Target, a DUF1795 domain-containing protein from Pragia fontium: MVDYIINEGQFTLPNNIIDRTINNFIFQDTNNNQLNFTVSRDTMQINEELNSFLDKQIKLLQNAIAQYQVLEQKDVTIGADIKAIALYSTWKDSQRNQNIYQRQAVFAVNNQQQLLVFGLTSLQPFDEATDKLWQQWLTSYQPAR

Starting design, a 79-residue minibinder: SDPNIVDYMLVGWTTLKDKDGNEAPYVSVLAQVGDSTFTAYFNEEELIVYQGNKKYTYEGKKTLDKAFEVLKEIYKEQQ

Modelled complex:
């Protein structure tokens, strides 16, 4: 049995549960632009490097999404000192014939195999205010005790 | 919202066990069509769609656009 904590409390689950939780938070900024903050989970192999893992995921998305484009990729810090890789990407939303913009940051937690992915998605290119929200969010992360 | 439009909140990735039991990468999608929320996972081999306690599986290579067409078809069949 493993303890699982949420904002409202905690409960226990069987060992080896597959946690498919995606946290999605919807935010309206001061200009009425909608932003989606997401937290997702993944795993990588025991001796895999984070950049090699990310290269595979970028290729996966490039093959799946027409006009997918990485605008920026760089090393960043999450919380106090957690090394992460961040992507800034865009693709054309065929549903609305407009571009989607996304920042993502991937980093290891607990061990080198468990990953978190922070994502921030916008219908507009990230402006200074949106980048401030992104940076504040990355800085705010504290590992579980 | 417009049932002819997929309104998605996340396009990302995750690792799942495939139908052979092997760990494999999947594109992950959190999306809404009309008043229904879907989670979809797909790669070169299959598309898996969850809607609450319902699961739909489709064999073969999928793109994001094809996954969106499947979500819209599921929603329309329920109306």
């Amino acid at each position: 049995m493993v303890d699982y904590i949420i904002n409202e409390g905690q409960f226990t689950l069987p060992n080896n549960i597959i946690d498919r939780t995606i946290n999605n938070f919807i935010f309206q900024d001061t200009n009425n632009n909608q932003l989606n903050f997401t937290v997702s989970r993944d795993t990588m192999q025991i001796n895999e490097e984070l950049n090699s893992f990310l290269d595979k995921q970028i290729k996966l998305l490039q093959n799946a999404i027409a006009q997918y484009q990485v605008l920026e990729q760089k090393d960043v810090t999450i919380g106090a000192d957690i090394k992460a890789i961040a992507l800034y990407s865009t693709w054309k939303d065929s549903q609305r014939n407009q571009n989607i913009y996304q920042r993502q940051a991937v980093f290891a937690v607990n061990n080198q195999q468990q990953l978190l992915v922070f994502g921030l998605t916008s219908l507009q290119p990230f402006d200074e205010a949106t980048d401030k929200l992104w940076q504040q969010w990355l800085t705010s992360y504290q590992p579980a005790r | 919202s417009d049932p002819n439009i997929v309104d998605y909140m996340l396009v990302g990735w995750t690792t799942l066990k495939d139908k052979d039991g092997n760990e494999a990468p999947y594109v992950s999608v959190l999306a809404q069509v009309g008043d229904s929320t879907f989670t979809a996972y797909f790669n070169e081999e299959e598309l898996i769609v969850y809607q609450g306690n319902k699961k739909y599986t489709y064999e073969g290579k999928k793109t994001l656009d094809k996954a969106f067409e499947v979500l819209k078809e599921i929603y329309k069949e329920q109306q």

The site combines a helical face of the target (Phe53 to Ala64), neighboring strands bearing Thr38, Asp42 and Trp91, and a loop carrying Gln95 and Arg96. The binder lays its first strand across this surface, with its helix near that loop. All structures and outcomes here are computed predictions, and none comes from an assay. Below, target residues are identified as such, and all others belong to the binder.

## Mutant 1

With p.Leu10Tyr/p.Trp13Phe/p.Val27Ile/p.Phe68Tyr, the binder is predicted to bind about as well as before. In the first strand, Phe13 keeps the target's Phe53, Leu54 and Val117 but loses its Asp42, Leu61 and Gln104, while Tyr10 adds a hydrogen bond to target Ser40. Ile27 packs as valine did, and Tyr68 slips away from target Gln95. Gains and losses may cancel, and the start remains the running best.

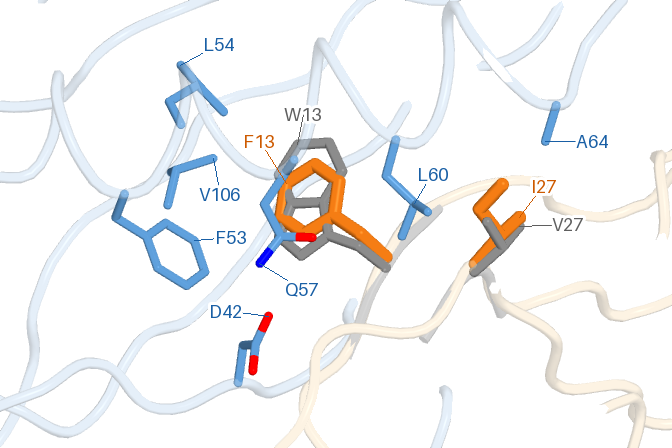
Close-up of p.Trp13Phe/p.Val27Ile near target Phe53, Leu54, Gln57 and Leu60, with old side chains gray, new ones orange and target residues blue. Only one of the repeated predictions is pictured each time, with dashes for its possible hydrogen bonds; the text counts only contacts that most of the models share.

## Mutant 2

Variant p.Glu44Thr has a predicted affinity similar to that of the running best. This loop glutamate only grazes target Asn63, so threonine's lack of contact probably costs little.

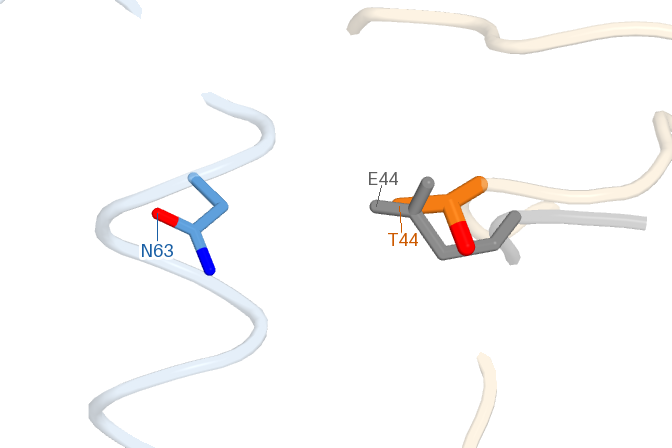
The p.Glu44Thr mutation beside target Asn63.

## Mutant 3

For p.Asp7Phe/p.Tyr26Phe/p.Glu44Met/p.Leu64Pro, the computed verdict is worse. Phe7 cannot form the salt bridge to target Arg96. Pro64, in the helix, has no amide hydrogen and loses the backbone hydrogen bond to target Ala64. The binder shifts, and new contacts from Phe26 and Met44 apparently fail to compensate.

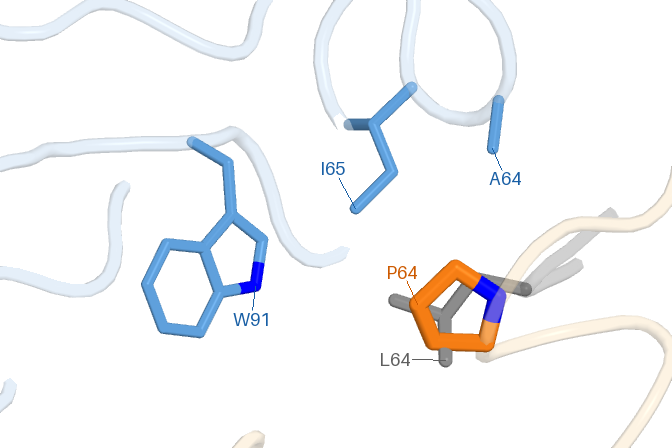
The p.Leu64Pro mutation with target Ala64, Ile65 and Trp91.

## Mutant 4

As for p.Ile5Arg/p.Leu10Phe/p.Thr14Pro/p.Lys62Phe, predicted binding ends up about the same. Phe10 covers target Ile22 and Thr38, as leucine did. Pro14 gives up a hydrogen bond to the backbone of target Arg41, while Arg5 settles against target Gln95. Position 62 stays out of contact.

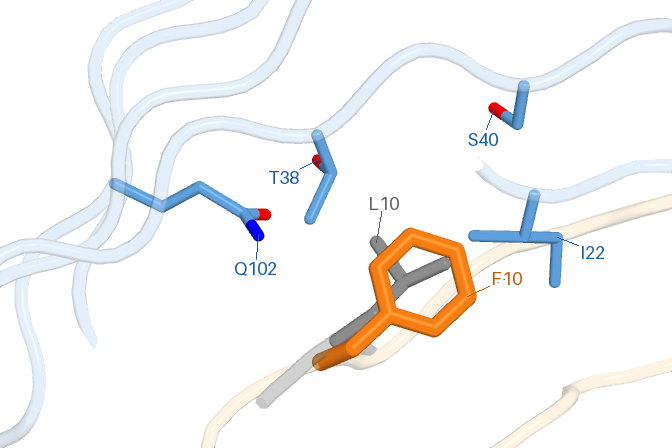
The p.Leu10Phe mutation with target Ile22, Thr38 and Ser40.

## Mutant 5

Variant p.Asp7Lys/p.Met9Trp/p.Thr14Val/p.Thr15Tyr shows a modelled affinity close to that of the running best. The salt bridge at position 7 and both threonines' hydrogen bonds disappear. In possible compensation, Trp9 hydrogen-bonds to target Asn36, and the long Tyr15 reaches target Gln45, Glu48 and Phe53.

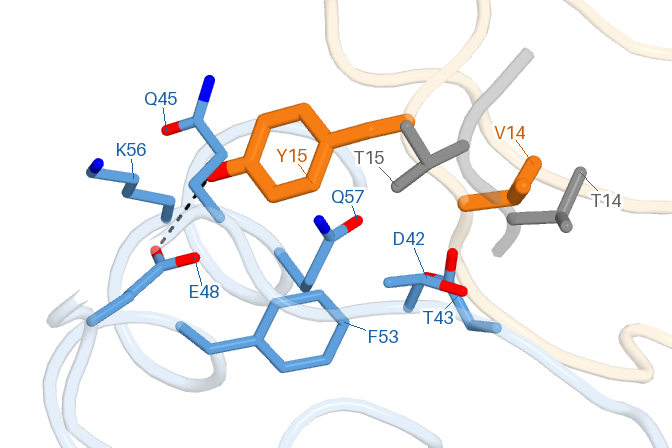
The p.Thr14Val/p.Thr15Tyr mutations with target Asp42, Gln45, Glu48 and Phe53.

## Mutant 6

The prediction for p.Val6Ile/p.Asp7Tyr/p.Tyr8Trp/p.Tyr26Glu is weaker binding. Tyr8 had hydrogen-bonded to target Trp91 and nestled against target Asp93 and Ile100, but the bulkier tryptophan leaves that niche. Ile6 also lets go of target Gln95. These losses may outweigh new links from Tyr7 to target Asp93 and from Glu26 to target Arg20.

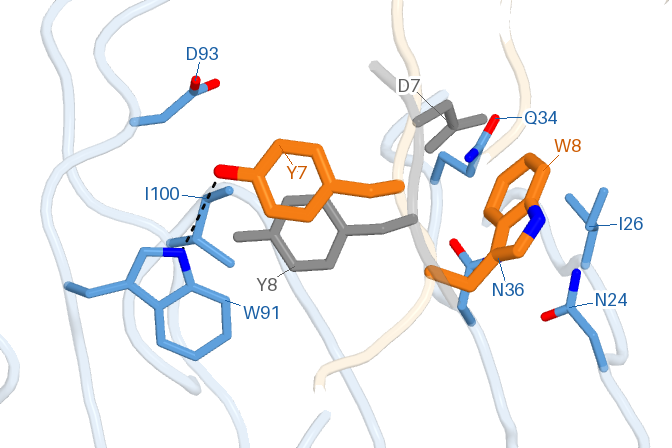
The p.Asp7Tyr/p.Tyr8Trp mutations with target Asn24, Gln34, Trp91 and Asp93, the old binder superimposed on the new pose.

## Mutant 7

With p.Gln32Glu, the binder is predicted to bind better, and this becomes the running best. Neither side chain at this second-strand position touches the target steadily. Backbone hydrogen bonds appear from Val6 to target Arg96 and from Met9 to target Thr121, but the contacts do not show how the added charge helps.

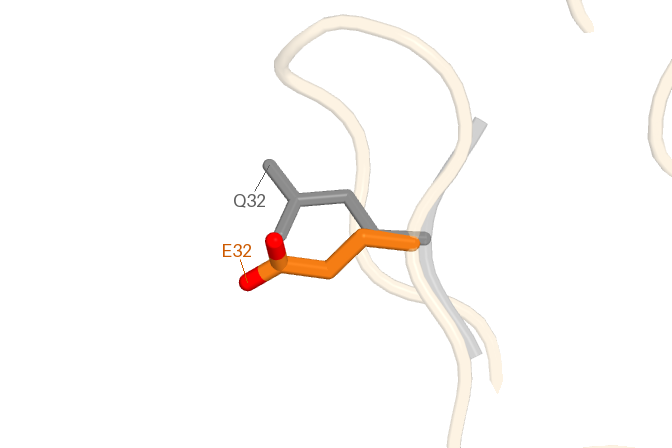
The p.Gln32Glu mutation, with no target residue close enough to draw.

## Mutant 8

Variant p.Tyr8Lys/p.Thr14Asn/p.Glu44Met/p.Leu64Asn has a far lower predicted affinity than the running best. Lys8 forms a salt bridge with target Asp93 but loses the hydrogen bond to target Trp91, and a flexible chain may replace a ring poorly. Asn14 loses threonine's hydrogen bond, Met44 makes no steady contact, and Asn64 sets a polar group against the nonpolar target Ile65. The blame cannot be divided.

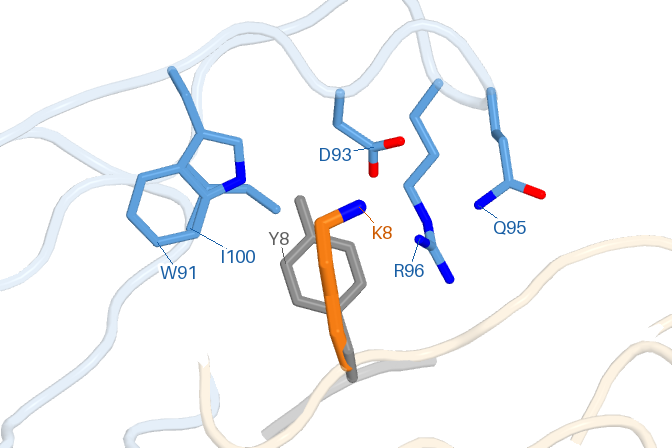
The p.Tyr8Lys mutation with target Trp91, Asp93 and Ile100.

## Mutant 9

For p.Met9Gly/p.Leu10Phe/p.Thr14Val/p.Ser36Lys, the computed verdict is better, and all four mutations enter the running best. Gly9 sheds methionine's packing but keeps the backbone bond to target Thr121. Phe10 retains leucine's partners, Val14 loses threonine's hydrogen bond, and Lys36 is out of contact. Val11 gains packing on target Ile65 and a backbone bond to target Gln104, suggesting that the strand sits more favorably.

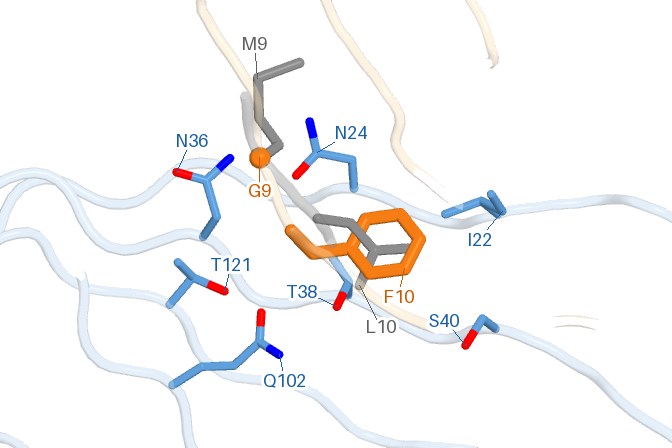
The p.Met9Gly/p.Leu10Phe mutations with target Ile22, Thr38 and Thr121.

## Mutant 10

As for p.Gly9Met/p.Phe10Leu/p.Ala40Val/p.Val70Thr, predicted binding improves, and this mutant becomes the running best. Positions 9 and 10 regain their original residues, with altered partners. Met9 lies on target Asn36, Thr38 and Thr121. Leu10 moves from phenylalanine's site to target Leu61, Ile65 and Trp91, a hydrophobic cluster suited to it, and its backbone bonds to target Gln102. Val40 and Thr70 make no steady contact, so any contribution from them is probably indirect.

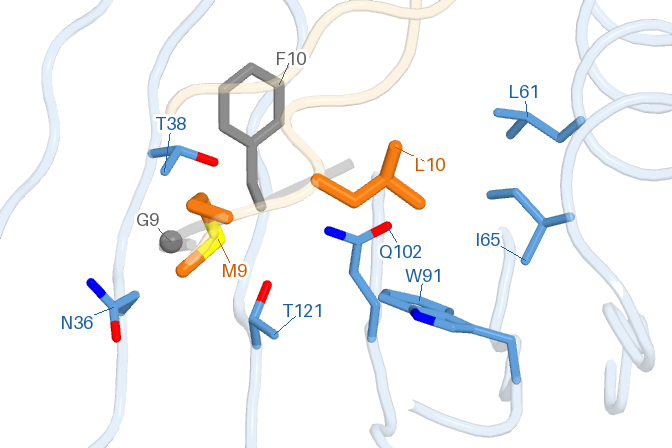
The p.Gly9Met/p.Phe10Leu mutations with target Thr38, Leu61, Ile65, Trp91 and Thr121.

## Mutant 11

Variant p.Phe68Thr has a lower modelled affinity than the running best. Threonine still touches target Gln95 from the helix, but Val6 loses its packing there and Tyr8 loses its hydrogen bonds to target Trp91 and Asp93. The large ring may brace this end of the interface.

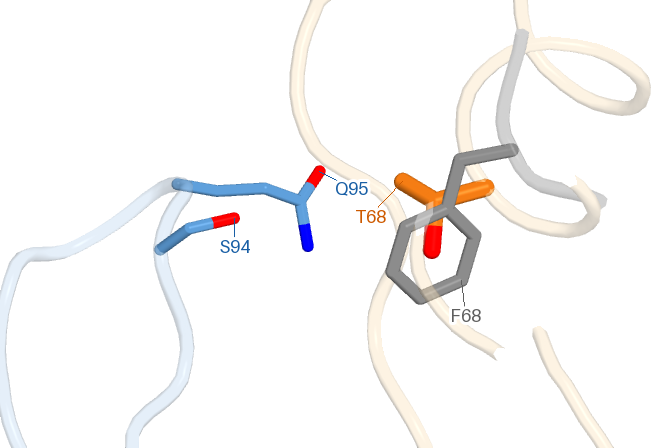
The p.Phe68Thr mutation with target Ser94 and Gln95.

## Mutant 12

The prediction for p.Met9Ser/p.Leu10Phe/p.Val14Gln/p.Tyr26Phe is weaker binding. Ser9 trades methionine's packing for a hydrogen bond to target Asn24, and Phe10 leaves the hydrophobic cluster for target Ile22, Thr38 and Ser40. Gln14 bonds to target Arg41 and Asp42, while Phe26 remains marginal. The added polar contacts evidently do not rescue this combination.

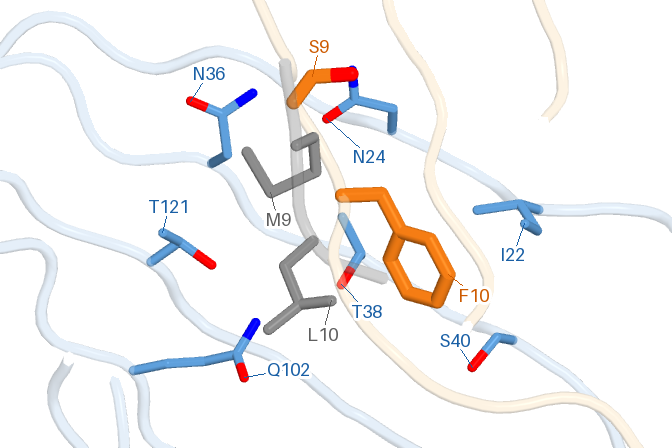
The p.Met9Ser/p.Leu10Phe mutations with target Ile22, Asn24, Thr38 and Ser40.

## Mutant 13

With p.Asp7Asn, the binder is expected to bind about as well as before. The neutral amide loses the salt bridge and only brushes target Arg96, which suggests that the charge pair contributes little.

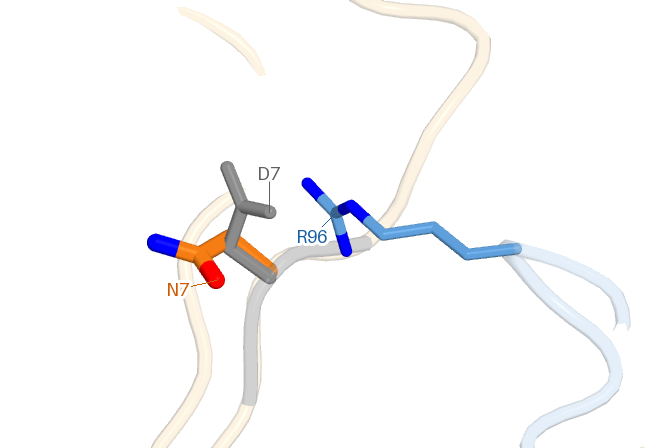
The p.Asp7Asn mutation beside target Arg96.

## Mutant 14

Variant p.Ile5Leu/p.Leu30Met/p.Tyr41His/p.Asn43Leu has a far lower predicted affinity than the running best. Leu5, Met30 and Leu43 keep their predecessors' partners, and His41 loses only a glancing contact with target Arg20. Elsewhere, Trp13 releases target Asp42 and Leu16 releases target Arg20. The third-strand mutations at 41 and 43 might disturb the binder's sheet, but the local contacts do not explain so large a drop.

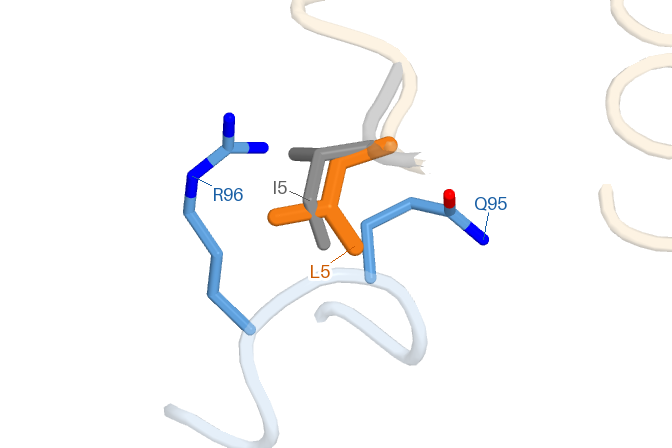
The p.Ile5Leu mutation with target Gln95 and Arg96.

## Mutant 15

For p.Asp7Ser, the computed verdict is no difference. Serine replaces the salt bridge to target Arg96 with a hydrogen bond. As with asparagine, a small neutral polar residue seems sufficient.

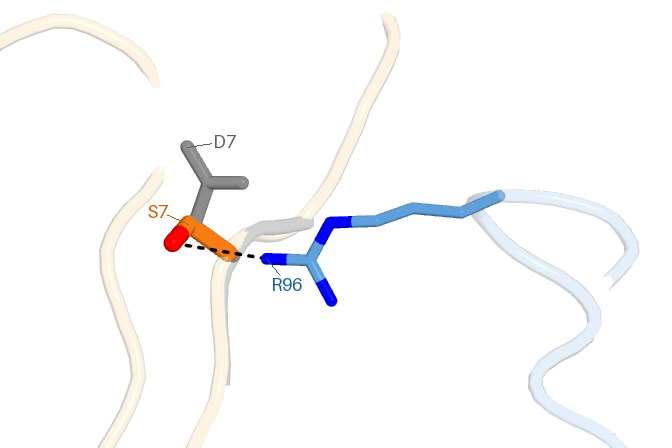
The p.Asp7Ser mutation beside target Arg96.

## Mutant 16

As for p.Tyr8Arg/p.Met9Leu/p.Tyr41Phe/p.Phe68Tyr, predicted binding ends up far worse. Arg8 abandons target Trp91 and Asp93, Leu9 scarcely reaches target Thr121, and Leu10 loses its hold on target Ile65 and Trp91. Tyr68 keeps its contact, while Phe41 has none. The first strand appears to be dislodged, possibly through the loss of Tyr8, though that mutation is not isolated.

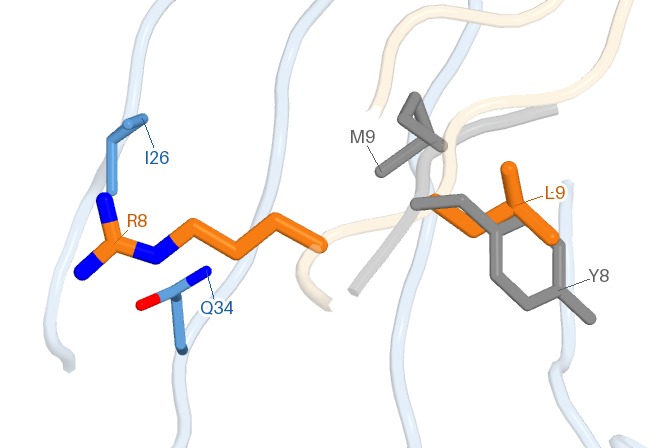
The p.Tyr8Arg/p.Met9Leu mutations with target Ile26 and Gln34, the old binder superimposed on the new pose.

## Mutant 17

Variant p.Ile5Tyr has a predicted affinity similar to that of the running best. This loop tyrosine keeps the packing on target Gln95 and hydrogen-bonds to target Arg96. Asp7 loses its salt bridge, and Val6 and Lys72 lose contacts with target Gln95, so the exchange may be roughly even.

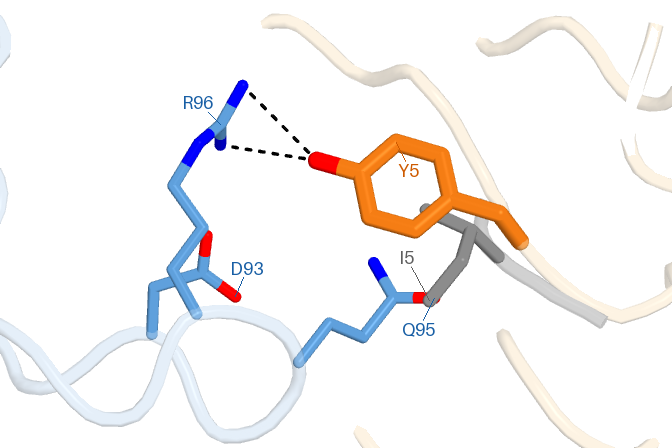
The p.Ile5Tyr mutation with target Asp93, Gln95 and Arg96.

## Mutant 18

The prediction for p.Leu10Phe/p.Val14Pro/p.Tyr26Phe/p.Glu59Asp is far weaker binding. Phe10 keeps leucine's contacts, Phe26 is peripheral and Asp59 touches nothing steadily. Pro14 presses on target Asp42, while Trp13 gains backbone bonds but loses its packing on target Asp42 and Val117. Proline may distort the strand here, yet mutant 4 tolerates it, so the cause is uncertain.

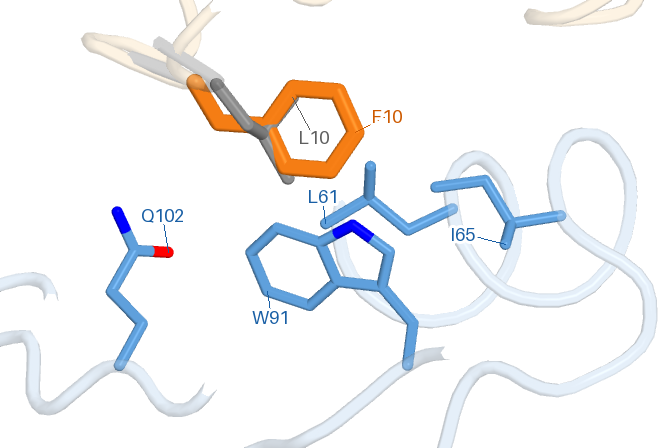
The p.Leu10Phe mutation with target Leu61, Ile65, Trp91 and Gln102.

## The final design

The best design overall is mutant 10: SDPNIVDYMLVGWVTLKDKDGNEAPYVSVLAEVGDKTFTVYFNEEELIVYQGNKKYTYEGKKTLDKAFETLKEIYKEQQ

It differs from the start by p.Thr14Val/p.Gln32Glu/p.Ser36Lys/p.Ala40Val/p.Val70Thr and is predicted to bind far better, with a confidently modelled interface. None of these five residues makes substantial target contact, so they may act by changing how the existing interface sits.

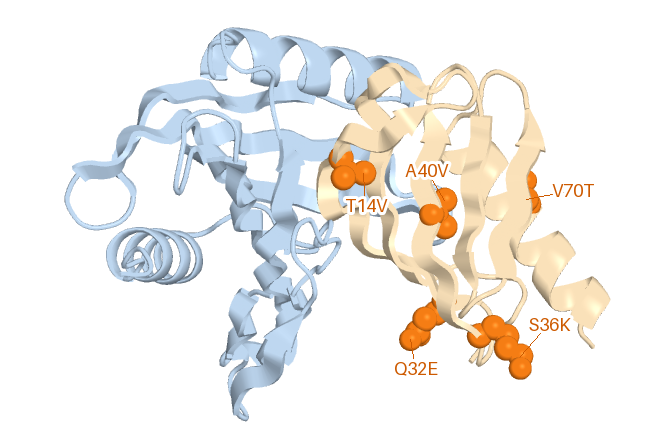
The final complex, with the target pale blue, the binder pale orange and side chains that differ from the start as orange spheres.

The predictions favor a first strand that carries the interface. Tyr8 offers a ring and hydrogen bonds to target Trp91 and Asp93, Met9 lies across the target's strands, and Leu10 fills the cluster at target Leu61, Ile65 and Trp91. Position 13 suits a large aromatic against target Phe53, Leu54 and Val117, beside Thr15 bonding to target Asp42. Hydrophobic Val27 and Leu64 cover the target's Leu60, Leu61 and Ile65, and a bulky Phe68 is preferred at target Gln95. Position 5 accepts tyrosine, and position 7 accepts small neutral polar residues.

The predictions disfavor shrinking Phe68 to threonine. Every mutant that replaces Tyr8, Tyr26, Tyr41 or Leu64 also fares worse, although always with other mutations present, so these residues are best kept until changed singly. Extra hydrogen bonds or salt bridges bring no reliable predicted gain when the first strand loses its packing.